Target, a BFN domain-containing protein from unclassified Armatimonadota: MGELVEVQVEGVFAAENNGNISRFVLVTDGERRLPIMIGPYEASAISLALEGTHPDRPMTHDLLRNIVDKLGATLTRVVIDDLWNGTYYAKLYFRTDKEEMEIDSRPSDAIALSIRFGSTILVSDGILETGLEE

Starting nanobody, numbered sequentially along the chain: QVQLVESGGGLVQVGGSLRLSCVVSGSNGDQLMMGWYRQAPGKRREMVADILIFLEAFYAGSVKGRFTISRDNAKKTSYLQMNNVKPEDTGVYYCRLVEEGIYWGQGTQVTVSS

Folding the sequences together gives this model.
């Protein structure tokens, strides 16, 4: 695992190509950008959180936040890195009074939760910057 | 299998111009972002320019105003137009593709001579 860089979500975007729609979330450290491909439900969850929109009924990620809150935990940070083959993965770090828990996640879910908790989003420097001397 | 092939590198005089091309083959997805990165001897690889599938482009400060990235989505090809080149621009230029993951080309050498 390389050096970690804090990023912010710049937005959610959709590209239509011959009737097919690809959706991605764009993260940035202020200089560099990384699009992360996401599904339509995750795109909606992230967009709603960014806008501050509160639907009448809680969506899945709102429910997850409520459950975590009721169990006395908080999401302190998420870390996004790539696998050996370049596919992205994420880890969620939850904290209670006495311990920290690491849970594997899709990057899309991690981002949707991080916005709701106000958690720091970290990305490995290697996938933002190409200074890989491997 | 996704493959990226760079072309157009070579020797160019200070103040001159060069155009790099990168063709993506073997991809069934959308090229969400295409980019050009470079590595000078003894230095880390650095971003030069990135361009989103919507054609919004981003540049390193050191090349802004001199280099232009563009792409042809139908041909799955990106281009880097290098104008007013400087000795600092010397290095191996790598094409980068972001799709479901990150892919790299083999690199093409650019040498700026005075």
């Amino acid at each position: 695992m390389g050096e970690l860089v804090e990023v912010q979500v710049e937005g959610v975007f959709a590209a239509e190509n011959n009737g097919n729609i690809s959706r991605f979330v764009l993260v940035t450290d202020g200089e560099r950008r990384l699009p992360i491909m996401i599904g339509p439900y995750e795109a909606s969850a992230i967009s709603l959180a960014l806008e501050g929109t509160h639907p009448d009924r809680p969506m899945t990620h709102d429910l997850l936040r409520n459950i975590v809150d009721k169990l006395g935990a908080t999401l302190t940070r998420v870390v996004i890195d790539d696998l050996w083959n370049g596919t992205y993965y994420a880890k969620l770090y939850f904290r209670t009074d006495k311990e920290e828990m690491e849970i594997d996640s899709r990057p899309s879910d991690a981002i949707a939760l991080s916005i709701r908790f106000g958690s720091t989003i970290l990305v490995s420097d290697g996938i933002l910057e190409t200074g890989l001397e491997e | 299998q996704v493959q990226l092939v760079e072309s157009g590198g070579g020797l160019v005089q200070v103040g001159g111009s060069l155009r790099l091309s990168c063709v993506v083959s073997g991809s069934n997805g959308d090229q969400l972002m295409m980019g050009w990165y470079r590595q000078a001897p003894g230095k880390r690889r650095e971003m030069v320019a990135d361009i989103l599938i919507f054609l919004e482009a981003f540049y390193a400060g050191s090349v802004k105003g001199r280099f232009t990235i563009s792409r042809d989505n139908a041909k799955k090809t990106s281009y880097l137009q290098m104008n007013n080149v400087k000795p600092e621009d010397t290095g191996v230029y790598y094409c980068r593709l972001v799709e479901e993951g990150i892919y790299w080309g083999q690199g093409t050498q650019v040498t700026v001579s005075s």

Every structure and binding effect described here is predicted by computation, not measured.

## Variant 1: Leu52 and Arg96

What does p.Leu52Phe + p.Arg96Lys do to the starting nanobody? The pair is computed to be strongly unfavorable. In the parent, CDR2 Leu52 rests against target Leu26, and CDR3 Arg96 hydrogen-bonds to the backbone of target Ile127. The variant has no reliable pose, so either the bulkier ring or the loss of arginine's hydrogen-bonding group could be responsible.

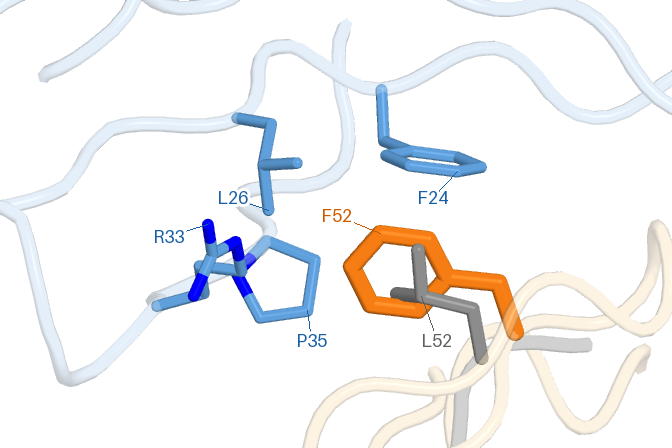
The p.Leu52Phe site, with the old side chain gray, the new one orange, and target Phe24, Leu26, Arg33 and Pro35 blue. These views use one predicted model apiece and draw its polar contacts as dashes; the discussion ignores those that don't recur across predictions.

## Variant 2: Phe58 and Glu100

How does p.Phe58Glu + p.Glu100Ile fare? It is computed to be unfavorable. CDR2 Phe58 lies against target Arg33. Glu58 keeps that contact and adds a salt bridge, but also sits near target Glu10, whose like charge may offset the gain. CDR3 position 100 only grazes the target with either side chain.

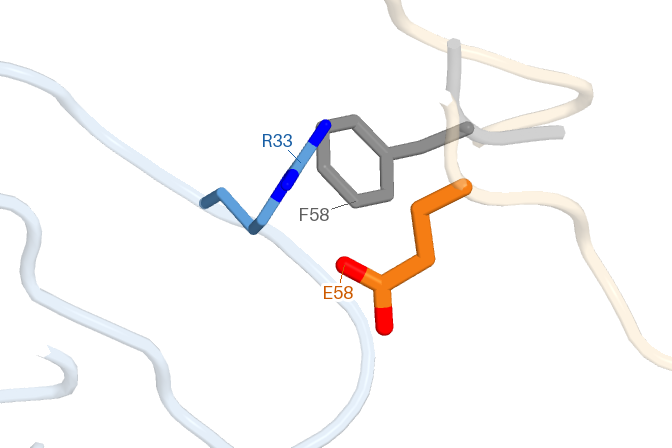
The p.Phe58Glu site with target Arg33.

## Variant 3: Phe54 and Arg96

What follows from p.Phe54Glu + p.Arg96Leu? The effect is computed to be strongly unfavorable. CDR2 Phe54 covers target Phe13, Ala14, Ala15 and Phe24, a nonpolar patch ill suited to a charge. Neither new residue holds a stable contact, the pose shifts, and binder Asp30 loses its hydrogen bonds.

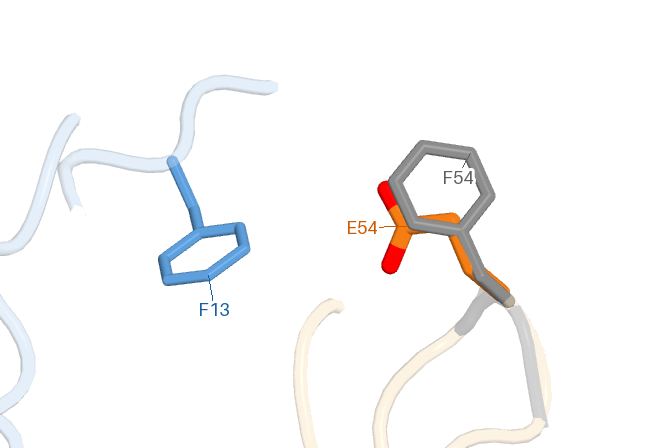
The p.Phe54Glu site with target Phe13, the parent overlaid on the new pose.

## Variant 4: Asp30 and Leu52

And p.Asp30Glu + p.Leu52Tyr? This combination is computed to be highly unfavorable. CDR1 Asp30 hydrogen-bonds to target Asn17 and Ser22 in the parent, but the variant cannot be placed with confidence. A longer acid may miss those partners, or tyrosine may crowd target Leu26.

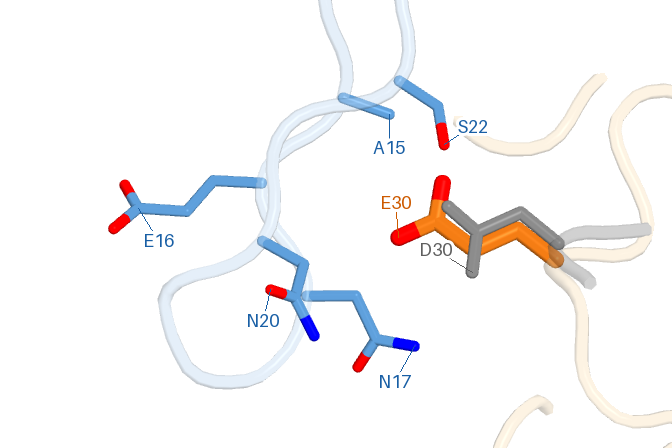
The p.Asp30Glu site on the parent's pose, with target Asn17, Ser22 and their neighbors.

## Variant 5: Asn28 and Gly29

What happens with p.Asn28Asp + p.Gly29Phe in CDR1? The pair is computed to be favorable and becomes the parent. Neither original residue has a lasting target contact, nor does Asp28. Phe29, however, reaches target Met37, and binder Tyr37 gains a hydrogen bond to the backbone of target Leu128. The new nonpolar contact plausibly helps, though neither substitution is tested alone.

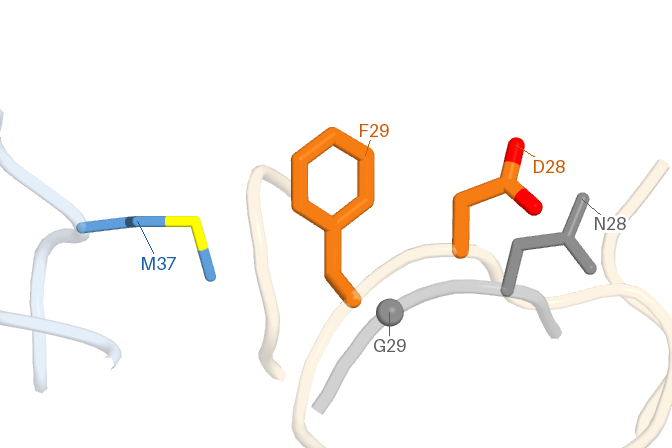
The p.Asn28Asp + p.Gly29Phe sites with target Met37.

## Variant 6: Leu32 and Ile53

How does p.Leu32Ile + p.Ile53Val compare? It is computed to be unfavorable. CDR1 Ile32 meets target Phe24, Pro35 and Met37 just as leucine does, but the shorter Val53 in CDR2 largely withdraws from target Ala15 and Phe24. Binder Phe29 also loses target Met37, and binder Ile102 its backbone hydrogen bond to target Gly86. Together these losses suggest a looser fit.

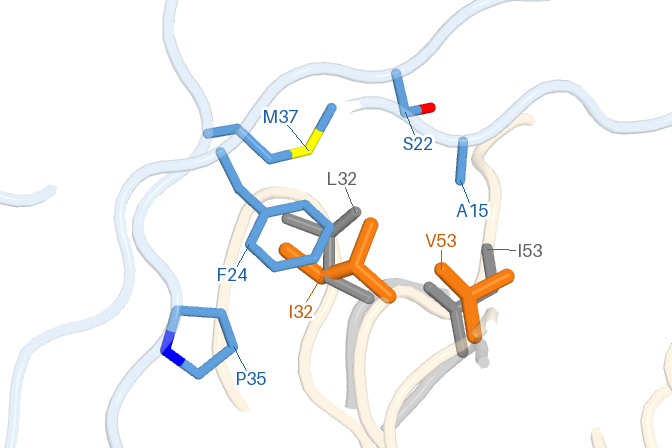
The p.Leu32Ile + p.Ile53Val sites with target Ala15, Phe24, Pro35 and Met37.

## Variant 7: Leu32 and Arg96

What comes of p.Leu32Phe + p.Arg96Glu? The result is computed to be strongly unfavorable, and no dependable pose emerges. A ring may be too large for Leu32's place among target Phe24, Pro35 and Met37. Glutamate also cannot donate Arg96's hydrogen bond to the target backbone.

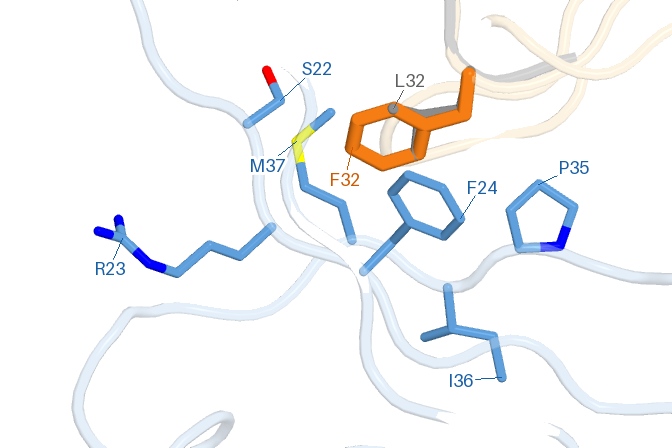
The p.Leu32Phe site on the parent's pose, with target Phe24, Pro35, Met37 and their neighbors.

## Variant 8: Asp30 and Arg96

What is the effect of p.Asp30Gly + p.Arg96Gly? It is computed to be markedly unfavorable. Glycine removes the side chains that hydrogen-bond to target Asn17, Ser22 and Ile127, and may loosen both loops. The pose is too uncertain to show which matters more.

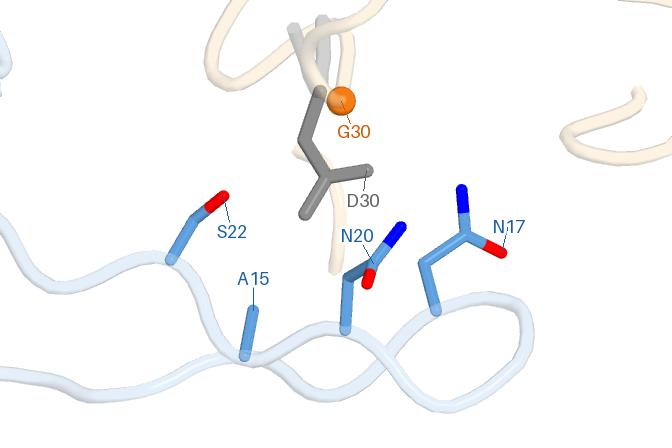
The p.Asp30Gly site on the parent's pose, with target Ala15, Asn17, Asn20 and Ser22.

## Variant 9: Leu52 and Phe54

Where does p.Leu52Tyr + p.Phe54Leu lead? These substitutions are computed to be strongly unfavorable. They add bulk beside target Leu26 and remove the ring that meets target Phe13 and Phe24. CDR2 may need its original shape, although the lack of a credible pose leaves that unconfirmed.

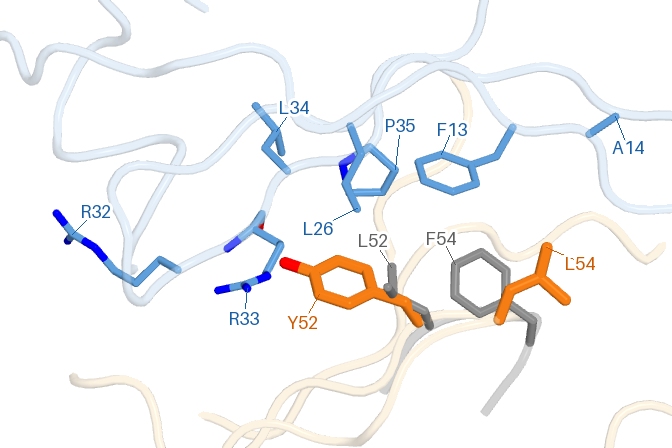
The p.Leu52Tyr + p.Phe54Leu sites on the parent's pose, with target Phe13, Leu26, Arg33 and their neighbors.

## Variant 10: Asp30 and Leu32

What does p.Asp30Pro + p.Leu32Ile bring? The pair is computed to be favorable and is carried forward. Pro30 gives up aspartate's hydrogen bonds and lies against target Ala15, Glu16, Asn17 and Ser22. Ile32 keeps leucine's partners and adds target Ser22.

The pose shifts: binder Phe29 leaves target Met37, and binder Tyr37 loses its bond to target Leu128. In exchange, binder Asp28 forms backbone hydrogen bonds with target Asn17 and Asn20, as does Phe29 with Asn17. Proline may stiffen CDR1 in a suitable shape, but the gain belongs to the pair.

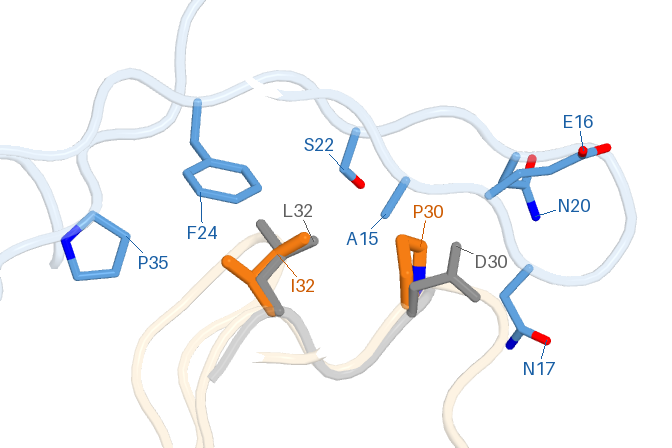
The p.Asp30Pro + p.Leu32Ile sites with target Ala15, Asn17, Ser22, Phe24 and Pro35, the previous parent overlaid on the new pose.

## Variant 11: Val98

How does p.Val98Trp perform? It is computed to be unfavorable. CDR3 Val98 touches target Pro35; tryptophan adds a hydrogen bond to that residue's backbone and reaches target Ile36 and Met37. Yet binder Ile32 loses Met37, and binder Arg44 loses target Glu129 and Thr130. The large ring may cost its neighbors more than it gains.

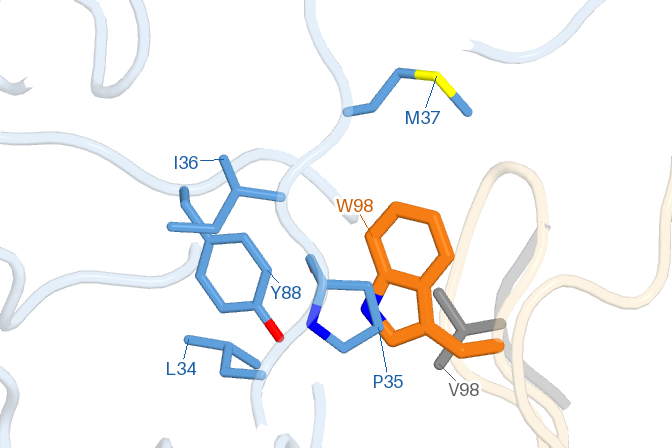
The p.Val98Trp site with target Pro35, Ile36, Met37 and their neighbors.

## Variant 12: Ile53

What does p.Ile53Val do alone? It is computed to be about neutral, and the parent keeps isoleucine. Valine only brushes target Ala15, so Ile53's closer contact seems to matter little in this pose. The parent has changed since variant 6, so this does not settle the cause of that loss.

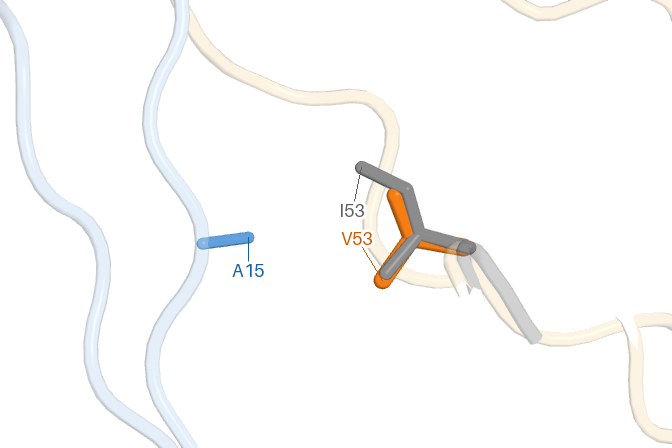
The p.Ile53Val site with target Ala15.

## Variant 13: Glu99

What about p.Glu99Ala in CDR3? This substitution is computed to be favorable and joins the parent. Both side chains scarcely reach target Met37, and binder Phe29 loses its backbone hydrogen bond to target Asn17. The contacts do not explain the gain.

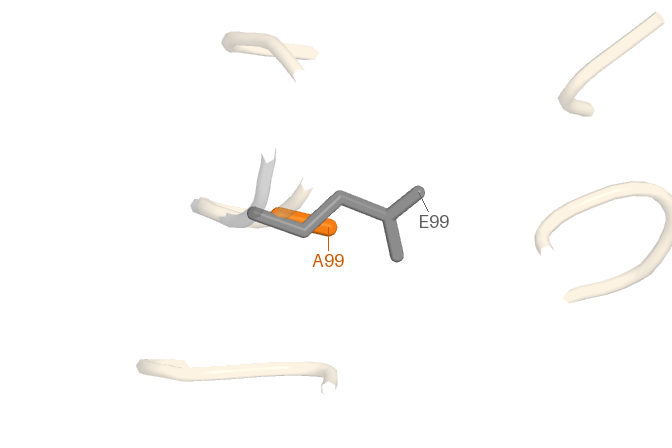
The p.Glu99Ala site, with no target residue near enough to draw.

## Variant 14: Pro30 and Ile32

What happens when p.Pro30Asp + p.Ile32Leu restores two starting residues? The reversal is computed to be strongly unfavorable. Asp30 regains its hydrogen bonds to target Asn17 and Ser22, and Leu32 has the same partners as isoleucine. But the pose shifts, binder Asp28 loses both backbone hydrogen bonds, and binder Phe29 moves from target Asn20 to Met37. This supports the idea that Pro30 and Ile32 together position the loop.

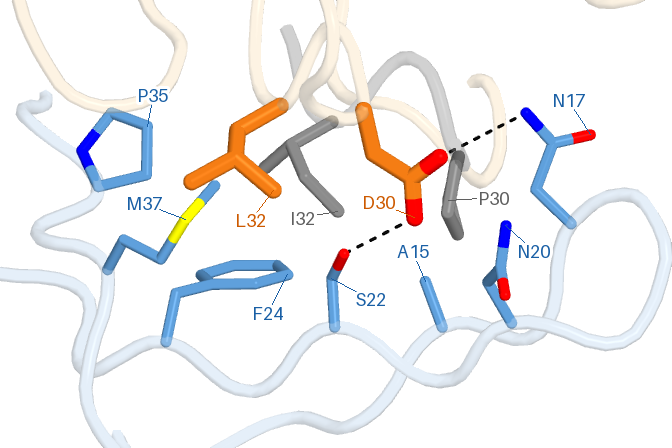
The p.Pro30Asp + p.Ile32Leu sites with target Asn17, Asn20, Ser22, Phe24, Pro35 and Met37.

## Variant 15: Pro30 and Val98

How does p.Pro30Met + p.Val98His turn out? It is computed to be highly unfavorable. Met30 keeps proline's partners and adds target Asn20 and Ile21, while His98 touches target Pro35 as valine does. Again binder Asp28 loses its backbone bonds and Phe29 leaves target Asn20. Loop shape may outweigh extra contact, though histidine could share the blame.

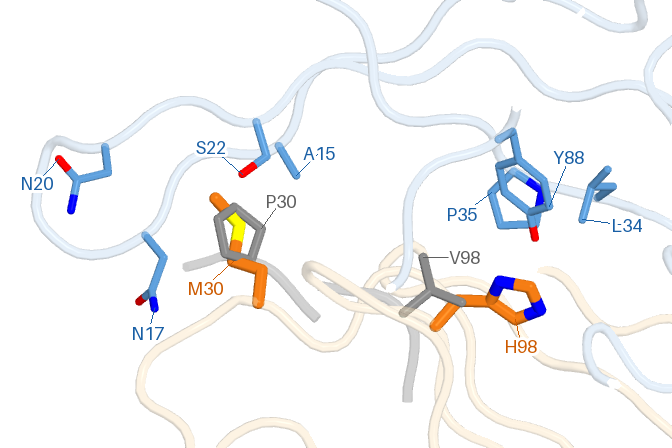
The p.Pro30Met + p.Val98His sites with target Asn17, Asn20, Ser22, Pro35 and their neighbors.

## Variant 16: Asp28

What does the charge reversal p.Asp28Lys change? Its effect is computed to be essentially neutral, and Asp28 stays. Lysine keeps the backbone hydrogen bonds to target Asn17 and Asn20, suggesting that the main chain matters more here than charge.

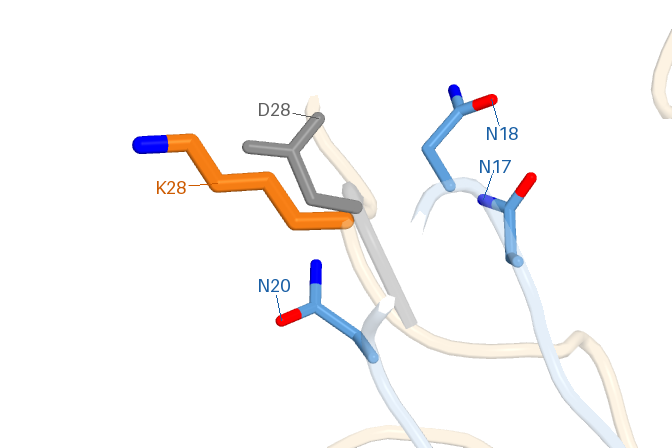
The p.Asp28Lys site with target Asn17, Asn18 and Asn20.

## Variant 17: Ser27 and Phe29

What results from p.Ser27Arg + p.Phe29Ile in CDR1? The pair is computed to be strongly unfavorable. Ser27 grazes target Asn17, whereas arginine finds no steady partner. Ile29 lacks phenylalanine's contact with target Asn20 and hardly reaches Asn17. The pose shifts, binder Asp28 loses its backbone bonds, and binder Pro30 leaves target Ala15. Either substitution could be unseating the loop.

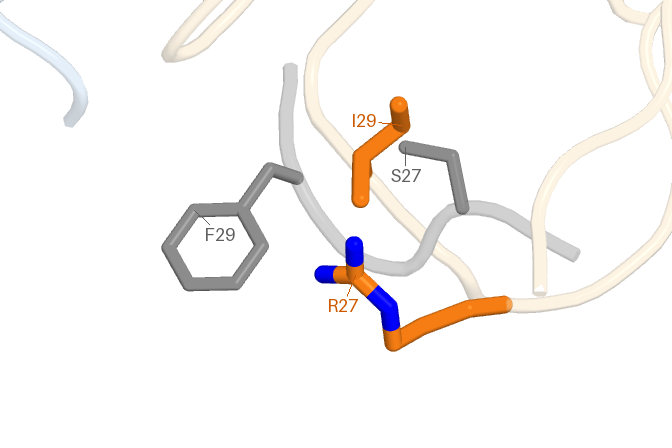
The p.Ser27Arg + p.Phe29Ile sites, the parent overlaid on the new pose, with no target residue near enough to draw.

## What the predictions favor

The best design is variant 13, carrying p.Asn28Asp + p.Gly29Phe + p.Asp30Pro + p.Leu32Ile + p.Glu99Ala: QVQLVESGGGLVQVGGSLRLSCVVSGSDFPQIMMGWYRQAPGKRREMVADILIFLEAFYAGSVKGRFTISRDNAKKTSYLQMNNVKPEDTGVYYCRLVAEGIYWGQGTQVTVSS

It is computed to be far more favorable than the start, with a confidently predicted interface.

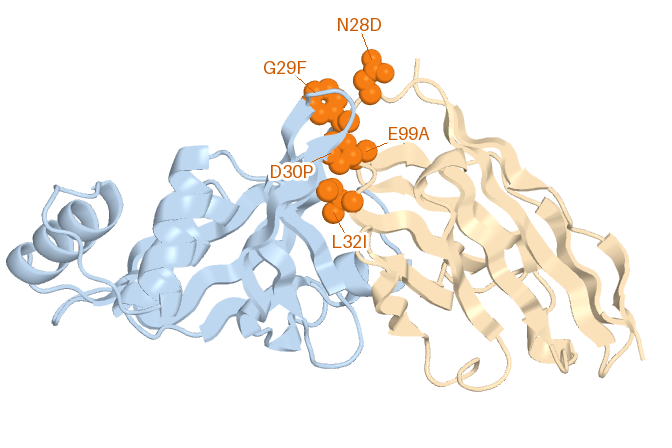
The final complex, target pale blue and binder pale orange, with side chains that differ from the start as orange spheres.

The predictions favor a CDR1 whose backbone at position 28 bonds to target Asn17 and Asn20, with either aspartate or lysine there. That arrangement goes with an aromatic Phe29 against target Asn20, a rigid Pro30 over target Ala15 to Asn17 and Ser22, and an aliphatic Ile32 on target Phe24, Pro35 and Met37.

In CDR2, they favor nonpolar side chains: Leu52 on target Leu26, Phe54 on target Phe13, Phe58 on target Arg33, and isoleucine or valine at 53. In CDR3, they favor a compact Val98 on target Pro35, alanine over glutamate at 99, and Arg96, which now hydrogen-bonds to target Tyr88. Binder Ile102 rests on target Leu83 and Tyr88.

The framework, never varied, also takes part: binder Arg44 forms a salt bridge with target Asp125, while Tyr37, Arg45, Met47 and Trp104 line the target's stretch from Glu129 to Leu132.

The predictions argue against tryptophan at binder position 98 and, on evidence from paired substitutions only, against rings at 32 or 52 and replacement of Phe29, Pro30, Phe54, Phe58 or Arg96. A new salt bridge or a wider contact is no guarantee of a predicted gain, particularly when CDR1 loses its backbone hydrogen bonds.